# Side-chain substitutions in a minibinder against an Actinomycetes PH domain protein

Target, a Pleckstrin Homology (PH) domain-containing protein: MATVRMDDRQVTIELTRWERLFAGGRARFVLPREAIASTDFVEHPTRWQATPGGRSGIIVTGVLKVGRWGVGTRTRLFVSARRWIPAVRFGLTPEGADLTGYDAFLISTEDAAALTRTHQPA

Starting binder, 94 residues: SEKFIKNFFELLAKDFSIKELLIFLLFMLYFMRKKGASEKLMKKYHNLLVKYIKKYKGKKAAKRAEKIYDIFKKNKLYKNYDKLSEKERDKYIN

This is the structural model for those sequences.
């Protein structure tokens, strides 16, 4: 499962080897804390409400979503979501979006609740 | 290639929980059948993933996974899988 690590300077999202196939070969995303505009808890991250718009990722029905969502919208959303594992959603500043190629990240992690309690970027 | 599929299934068996693996098995059988795969090929890939489930999740998990092929056939899920709700699919993997 993808991991999310947060320290004073940045958030690091590390993808599993198989998830890289749906991320253009990228192994990880590094989000400077300054680039994070919002942090939200998403209890049911595989539901359609959490992943609006068209997709260029993979869905395994009833299990997971991995890849890009938001096709046909203004929001490029990267998703690594497991049905049974709540997610953290990071919304980025325009500068963070230019840096990473995505406006937001939706990542299932066992630490989702703890990560959303660390609040708004500086 | 068959080597790619072996490596992919092994990575999934390491990374997924048993619940995720059981639903993935149902989805895979449905998808393969819809794409016209032979029953021989479907059994082959089912048995391959069960082997990795045994390796990484143990014998009890593997016994649950072995039943998925018969559940798929008995309940004619090749016709109905995509019309099932999330709750309905969960019943098949209890």
């Amino acid at each position: 499962m993808a991991t999310v690590r947060m320290d004073d300077r940045q958030v690091t999202i590390e993808l599993t080897r198989w998830e890289r196939l749906f991320a253009g070969g990228r192994a990880r995303f590094v989000l400077p804390r300054e680039a994070i505009a919002s942090t939200d808890f998403v209890e049911h991250p595989t539901r359609w409400q959490a992943t609006p718009g068209g997709r260029s990722g993979i869905i395994v029905t009833g299990v997971l979503k991995v890849g890009r969502w938001g096709v046909g919208t203004r929001t490029r959303l990267f998703v690594s979501a497991r049905r049974w594992i709540p997610a953290v959603r990071f919304g980025l500043t325009p500068e963070g979006a230019d840096l990473t190629g995505y406006d937001a990240f939706l990542i299932s992690t066992e630490d989702a609740a703890a990560l959303t309690r660390t609040h708004q970027p500086a | 290639s068959e080597k790619f599929i072996k490596n992919f299934f092994e990575l999934l068996a390491k990374d997924f929980s048993i619940k995720e693996l059981l639903i993935f098995l149902l989805f895979m059988l449905y998808f393969m059948r819809k794409k016209g795969a032979s029953e021989k090929l479907m059994k082959k890939y089912h048995n391959l993933l069960v082997k990795y489930i045994k390796k990484y999740k143990g014998k009890k998990a593997a016994k649950r996974a072995e039943k998925i092929y018969d559940i798929f056939k008995k309940n004619k899920l090749y016709k109905n899988y995509d019309k099932l709700s999330e709750k309905e699919r969960d019943k098949y993997i209890n």

The site includes a helical patch around target Trp18, strands bearing target Val60, Val63, Leu64 and Arg82, and loops bearing target Thr61, Arg83 and Trp84. Residues not labelled as the target's belong to the binder. All structures and changes in binding described here are computed, not measured.

## Mutant 1

Phe16, in the loop after helix 1, touches target Trp18, Leu64 and Arg82. What does F16L do?

Prediction: It is expected to enhance affinity greatly, and is carried forward. Leu16 retains target Trp18 and Leu64 but leaves target Arg82. Asp15 now rests against target Trp18, and Tyr81 hydrogen-bonds to the target Thr61 backbone. The smaller hydrophobic side chain may let its neighbours settle closer.

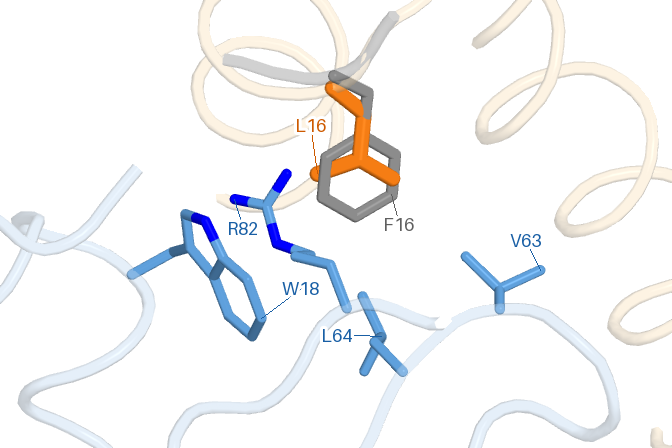
F16L beside target Trp18, Val63, Leu64 and Arg82, with the old side chain gray, the new orange and target residues blue. The close-ups each come from a single predicted structure, whose polar contacts are dashed; some don't hold up in repeat predictions, and the text doesn't count them.

## Mutant 2

Lys19 in helix 2 lies against target Trp84, while Tyr81 in helix 5 touches target Thr61 and bonds to its backbone. How does K19I/Y81L fare?

Prediction: It ranks far lower. Ile19 still meets target Trp84, but Leu81 has no stable contact. Arg89 takes up the backbone bond and nears target Arg83. Losing tyrosine and bringing positive charges together may both contribute.

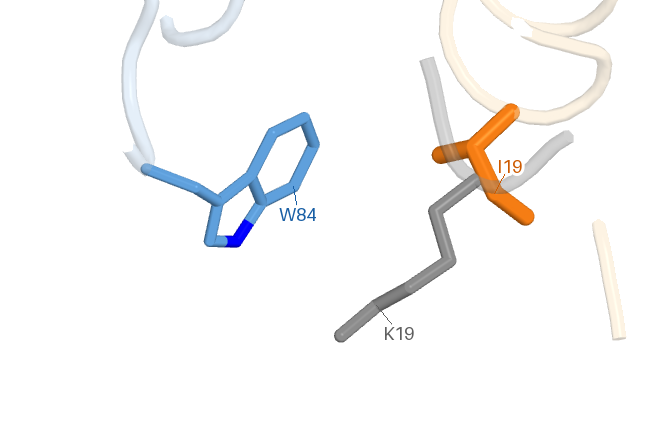
K19I beside target Trp84.

## Mutant 3

Phe27 in helix 2 covers target Val60 and Thr61, and Asp90 in helix 6 forms a salt bridge with target Arg83. What follows from F27E/D90E?

Prediction: The pair is computed to be strongly unfavorable. Glu27 adds hydrogen bonds to target Thr61 and Glu90 keeps the bridge, but Tyr81 loses its backbone bond. Burying a carboxylate beside valine may cost more than the new bonds repay.

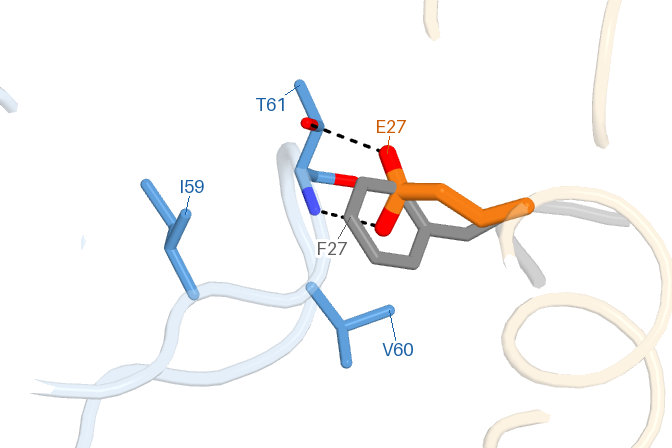
F27E beside target Ile59, Val60 and Thr61.

## Mutant 4

In helix 2, Ile23 touches target Val63, whereas Phe31 makes no lasting target contact. What is the effect of I23M/F31K?

Prediction: This is a better predicted binder, and both substitutions are kept. Met23 still meets target Val63, and Lys31 stays off the interface. Flexible methionine may fit better, or lysine may suit an exposed position; their effects are not separated.

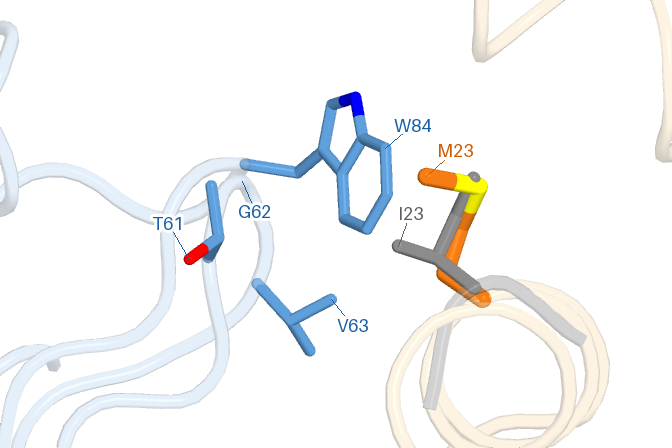
I23M beside target Thr61, Gly62, Val63 and Trp84.

## Mutant 5

Leu11 in helix 1 contacts target Arg17 and Trp18, and Phe27 contacts target Val60 and Thr61. Where does L11E/F27H rank?

Prediction: It is about level with the best design so far, which stays in place. Glu11 keeps leucine's partners. His27 touches target Val60 and hydrogen-bonds to target Ile59 and Thr61, suggesting that a polar ring can serve here.

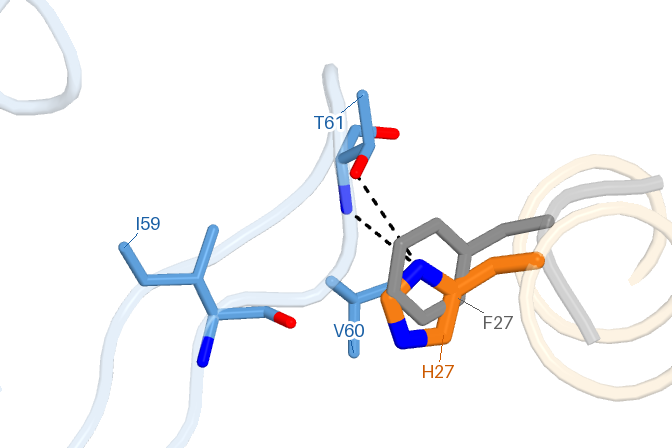
F27H beside target Ile59, Val60 and Thr61.

## Mutant 6

Phe4 in helix 1 leans on target Leu21. How does F4M compare?

Prediction: Computed binding is essentially unchanged, and Phe4 stays. Met4 holds no persistent contact, so this peripheral interaction probably contributes little.

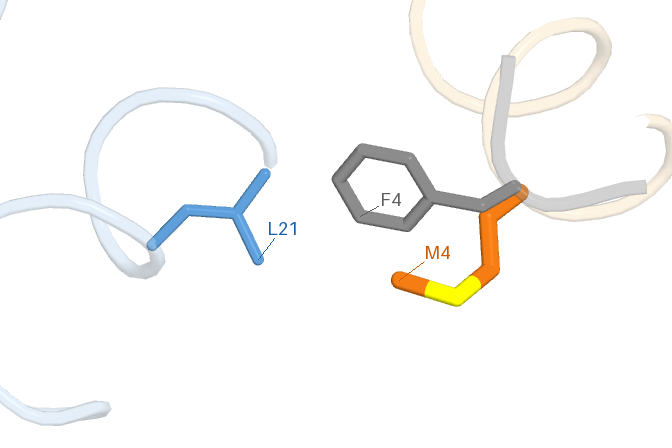
F4M beside target Leu21.

## Mutant 7

Leu16 sits against target Trp18 and Leu64. What happens with L16K?

Prediction: It is expected to reduce affinity sharply. The binder can no longer be placed reliably on the target, plausibly because lysine brings a charge into a hydrophobic patch.

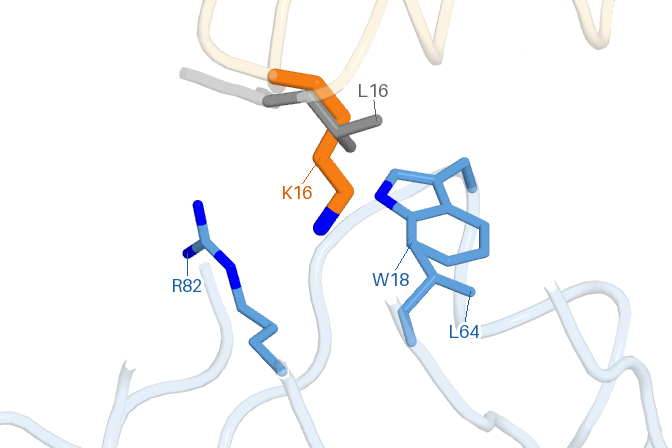
L16K beside target Trp18, Leu64 and Arg82.

## Mutant 8

Phe24 in helix 2 touches target Val60, and Glu86 in helix 6 forms a salt bridge with target Arg83. What does F24W/E86D bring?

Prediction: It is superior by the score and becomes the best design so far. Trp24 spans target Val60 and Leu64, while Asp86 preserves the bridge. Broader hydrophobic coverage, a shorter and less mobile acid, or both could be responsible.

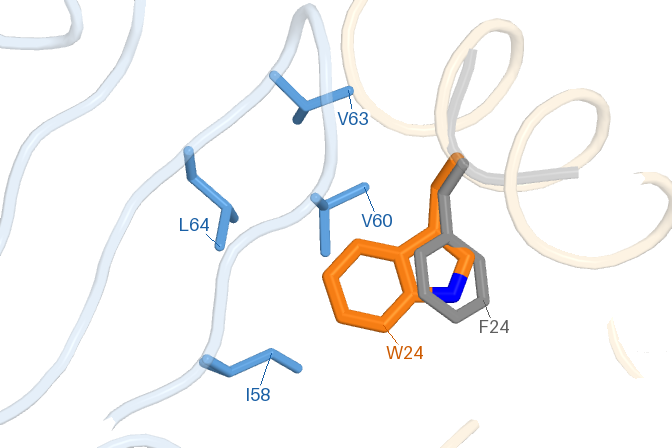
F24W beside target Ile58, Val60, Val63 and Leu64.

## Mutant 9

Met23 meets target Val63, and Trp24 covers target Val60 and Leu64. How does M23Q/W24Y perform?

Prediction: The result is a poorer predicted binder. Gln23 still touches target Val63, but Tyr24 reaches only target Val60, and Tyr81 loses its backbone bond. More polar side chains probably suit this nonpolar surface less well.

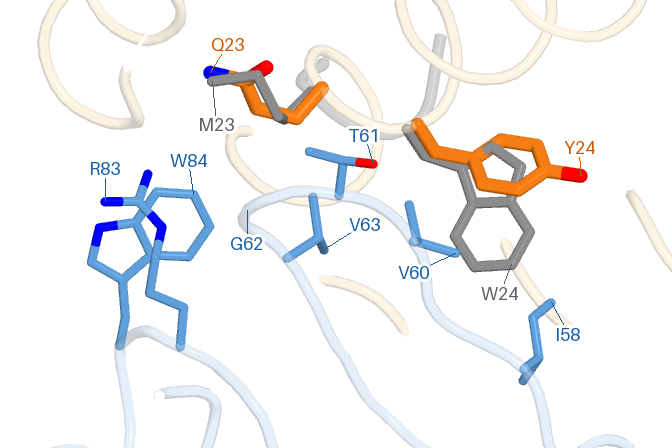
M23Q/W24Y amid target residues including Ile58, Val60, Val63 and Trp84.

## Mutant 10

Glu20 in helix 2 lies along target Val63 and Trp84 and pairs with target Arg82; Asp86 pairs with target Arg83. What comes of E20G/D86E?

Prediction: It is far inferior by the score. Glu86 keeps its salt bridge, but Gly20 has none and only grazes its former neighbours. Leu16 also slips off target Trp18. The missing glutamate is a likely cause, and glycine may loosen the helix.

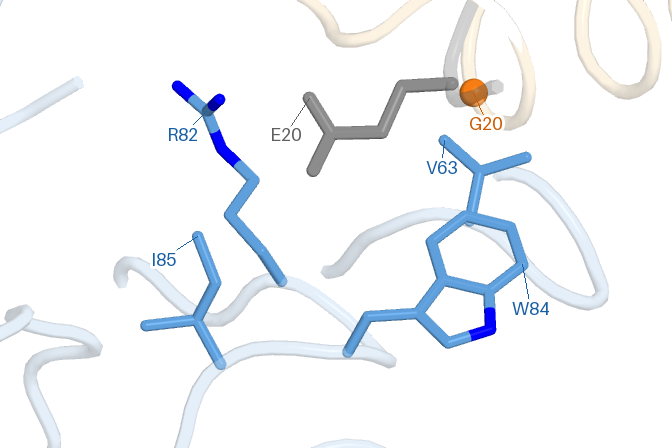
E20G beside target Val63, Arg82, Trp84 and Ile85.

## Mutant 11

Leu12 in helix 1 rests on target Trp18, while Asp82 in helix 5 just brushes target Thr61. What does L12Y/D82S do?

Prediction: The mutant ranks much lower. Tyr12 still meets target Trp18, Ser82 has no regular partner, and Phe4 leaves target Leu21. The bulkier ring may displace helix 1, though the contacts do not clearly explain so large a drop.

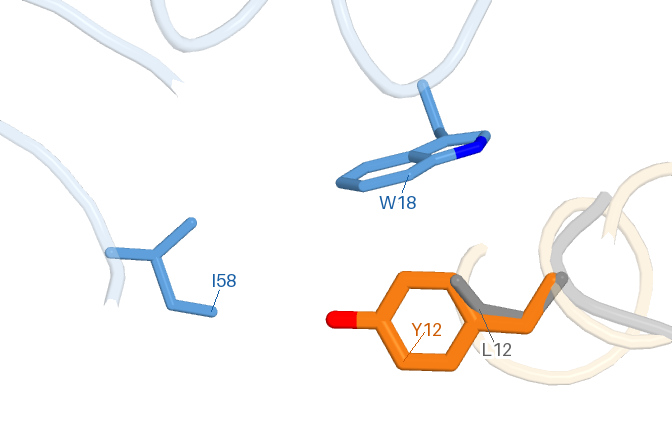
L12Y beside target Trp18 and Ile58.

## Mutant 12

Leu11 touches target Arg17 and Trp18, and Phe27 lies over target Val60 and Thr61. How does L11Y/F27L fare?

Prediction: Together they are computed to be highly unfavorable. Tyr11 gains a hydrogen bond to target Arg17, but both Leu27 and Tyr81 are out of contact with target Thr61. A ring at position 27 may help organize this corner, although Tyr11 could share the blame.

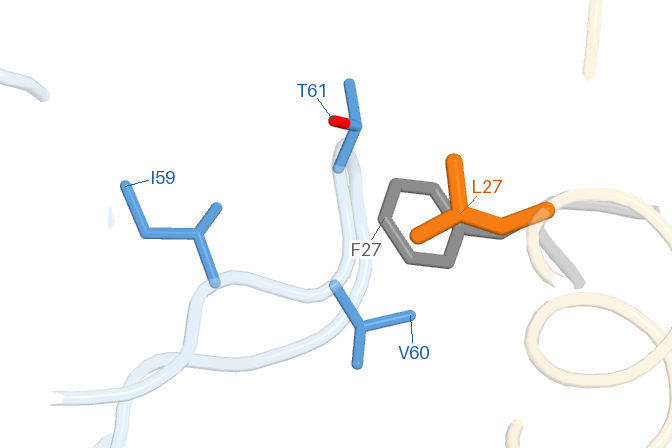
F27L beside target Ile59, Val60 and Thr61.

## Mutant 13

Leu25 in helix 2 has no consistent contact with the target. What is the effect of L25I?

Prediction: The ranking hardly moves, and Leu25 is retained. Ile25 also stays off the target, and its similar size probably leaves the fold undisturbed.

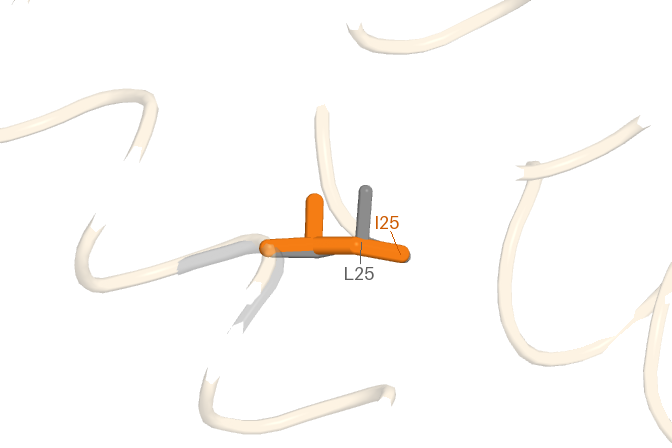
L25I, with no target residue near enough to draw.

## Mutant 14

Asp15 in helix 1 hydrogen-bonds to target Trp18 and the target Met1 backbone, and forms a salt bridge with target Arg82. Leu16 touches target Trp18. What follows from D15N/L16A?

Prediction: This is a far poorer predicted binder, with no dependable bound arrangement. Asparagine lacks the charge for the bridge and alanine offers little hydrophobic surface, so either could be the cause.

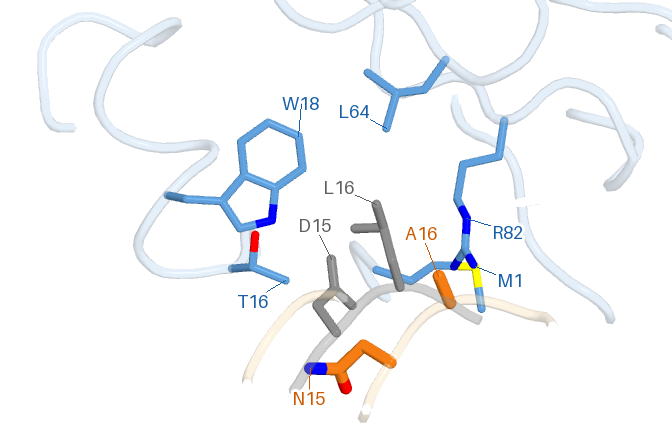
D15N/L16A beside target Met1, Thr16, Trp18, Leu64 and Arg82.

## Mutant 15

Glu20 and Asp86 pair with target Arg82 and Arg83, respectively. What happens with E20R/D86N?

Prediction: The substitutions are expected to reduce affinity greatly, and the binder's position becomes uncertain. Both acids are gone, and Arg20 would probably repel target Arg82.

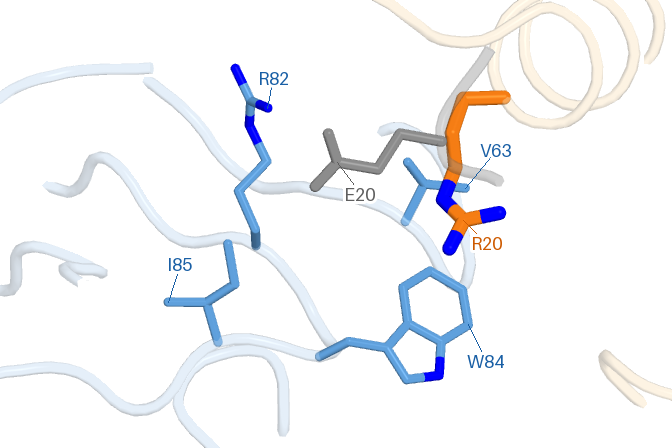
E20R beside target Val63, Arg82, Trp84 and Ile85.

## Mutant 16

Phe27 contacts target Val60 and Thr61. Where does F27Y rank?

Prediction: It roughly ties with the best design so far and is not adopted. Tyr27 keeps those contacts and adds a hydrogen bond to the target Ile59 backbone, which may merely replace a bond to water.

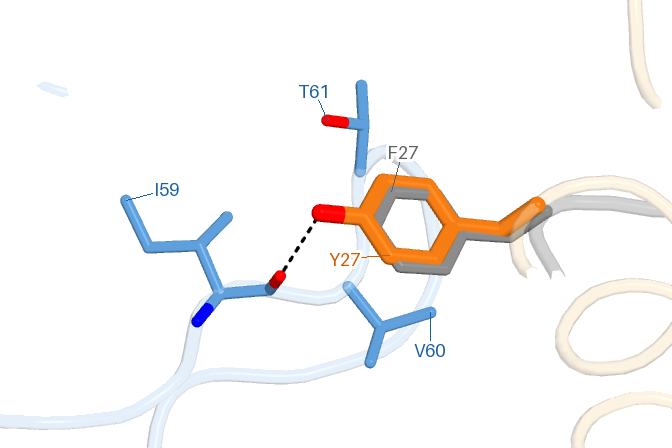
F27Y beside target Ile59, Val60 and Thr61.

## Mutant 17

With Phe27 on target Val60 and Thr61, and Asp86 paired with target Arg83, how does F27Y/D86E compare?

Prediction: It ranks lower. Tyr27 again bonds to target Ile59 and Glu86 keeps the bridge, but Tyr81 no longer nestles against target Thr61. Since F27Y alone is neutral, the longer acid is the likely liability, at least alongside Tyr27.

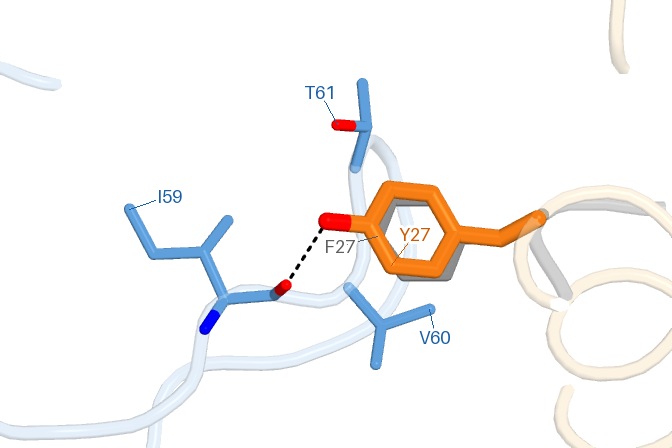
F27Y in the double mutant, beside target Ile59, Val60 and Thr61.

## What this target wants

Mutant 8 is the best overall, carrying F16L/I23M/F24W/F31K/E86D. It ranks far higher than the start, and its interface is predicted with confidence.

Final sequence: SEKFIKNFFELLAKDLSIKELLMWLLFMLYKMRKKGASEKLMKKYHNLLVKYIKKYKGKKAAKRAEKIYDIFKKNKLYKNYDKLSDKERDKYIN

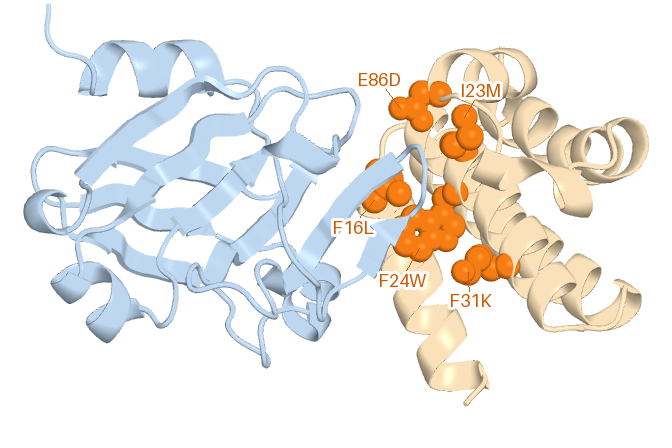
The final complex, with the target pale blue, the binder pale orange and side chains that differ from the start as orange spheres.

The predictions favor a hydrophobic centre flanked by acids. Around target Trp18, they favor leucine at position 16, clearly above phenylalanine or lysine, and probably leucine at 12. Over target Val60, Val63 and Leu64, they favor Met23 and Trp24, though neither is tested alone. Near target Thr61, they favor Tyr81 and a ring at 27, where phenylalanine and tyrosine do about equally well.

Among the acids, Asp15 and Glu20 face target Arg82, while Asp86 and Asp90 face target Arg83, with aspartate apparently preferable to glutamate at 86. Positions 4 and 25 tolerate the hydrophobic replacements tried.

The predictions argue against lysine at 16. From paired substitutions, they also suggest avoiding loss of the acids facing target Arg82, glutamate or leucine at 27, and more polar residues at 23 and 24. An extra hydrogen bond alone does not ensure better predicted binding.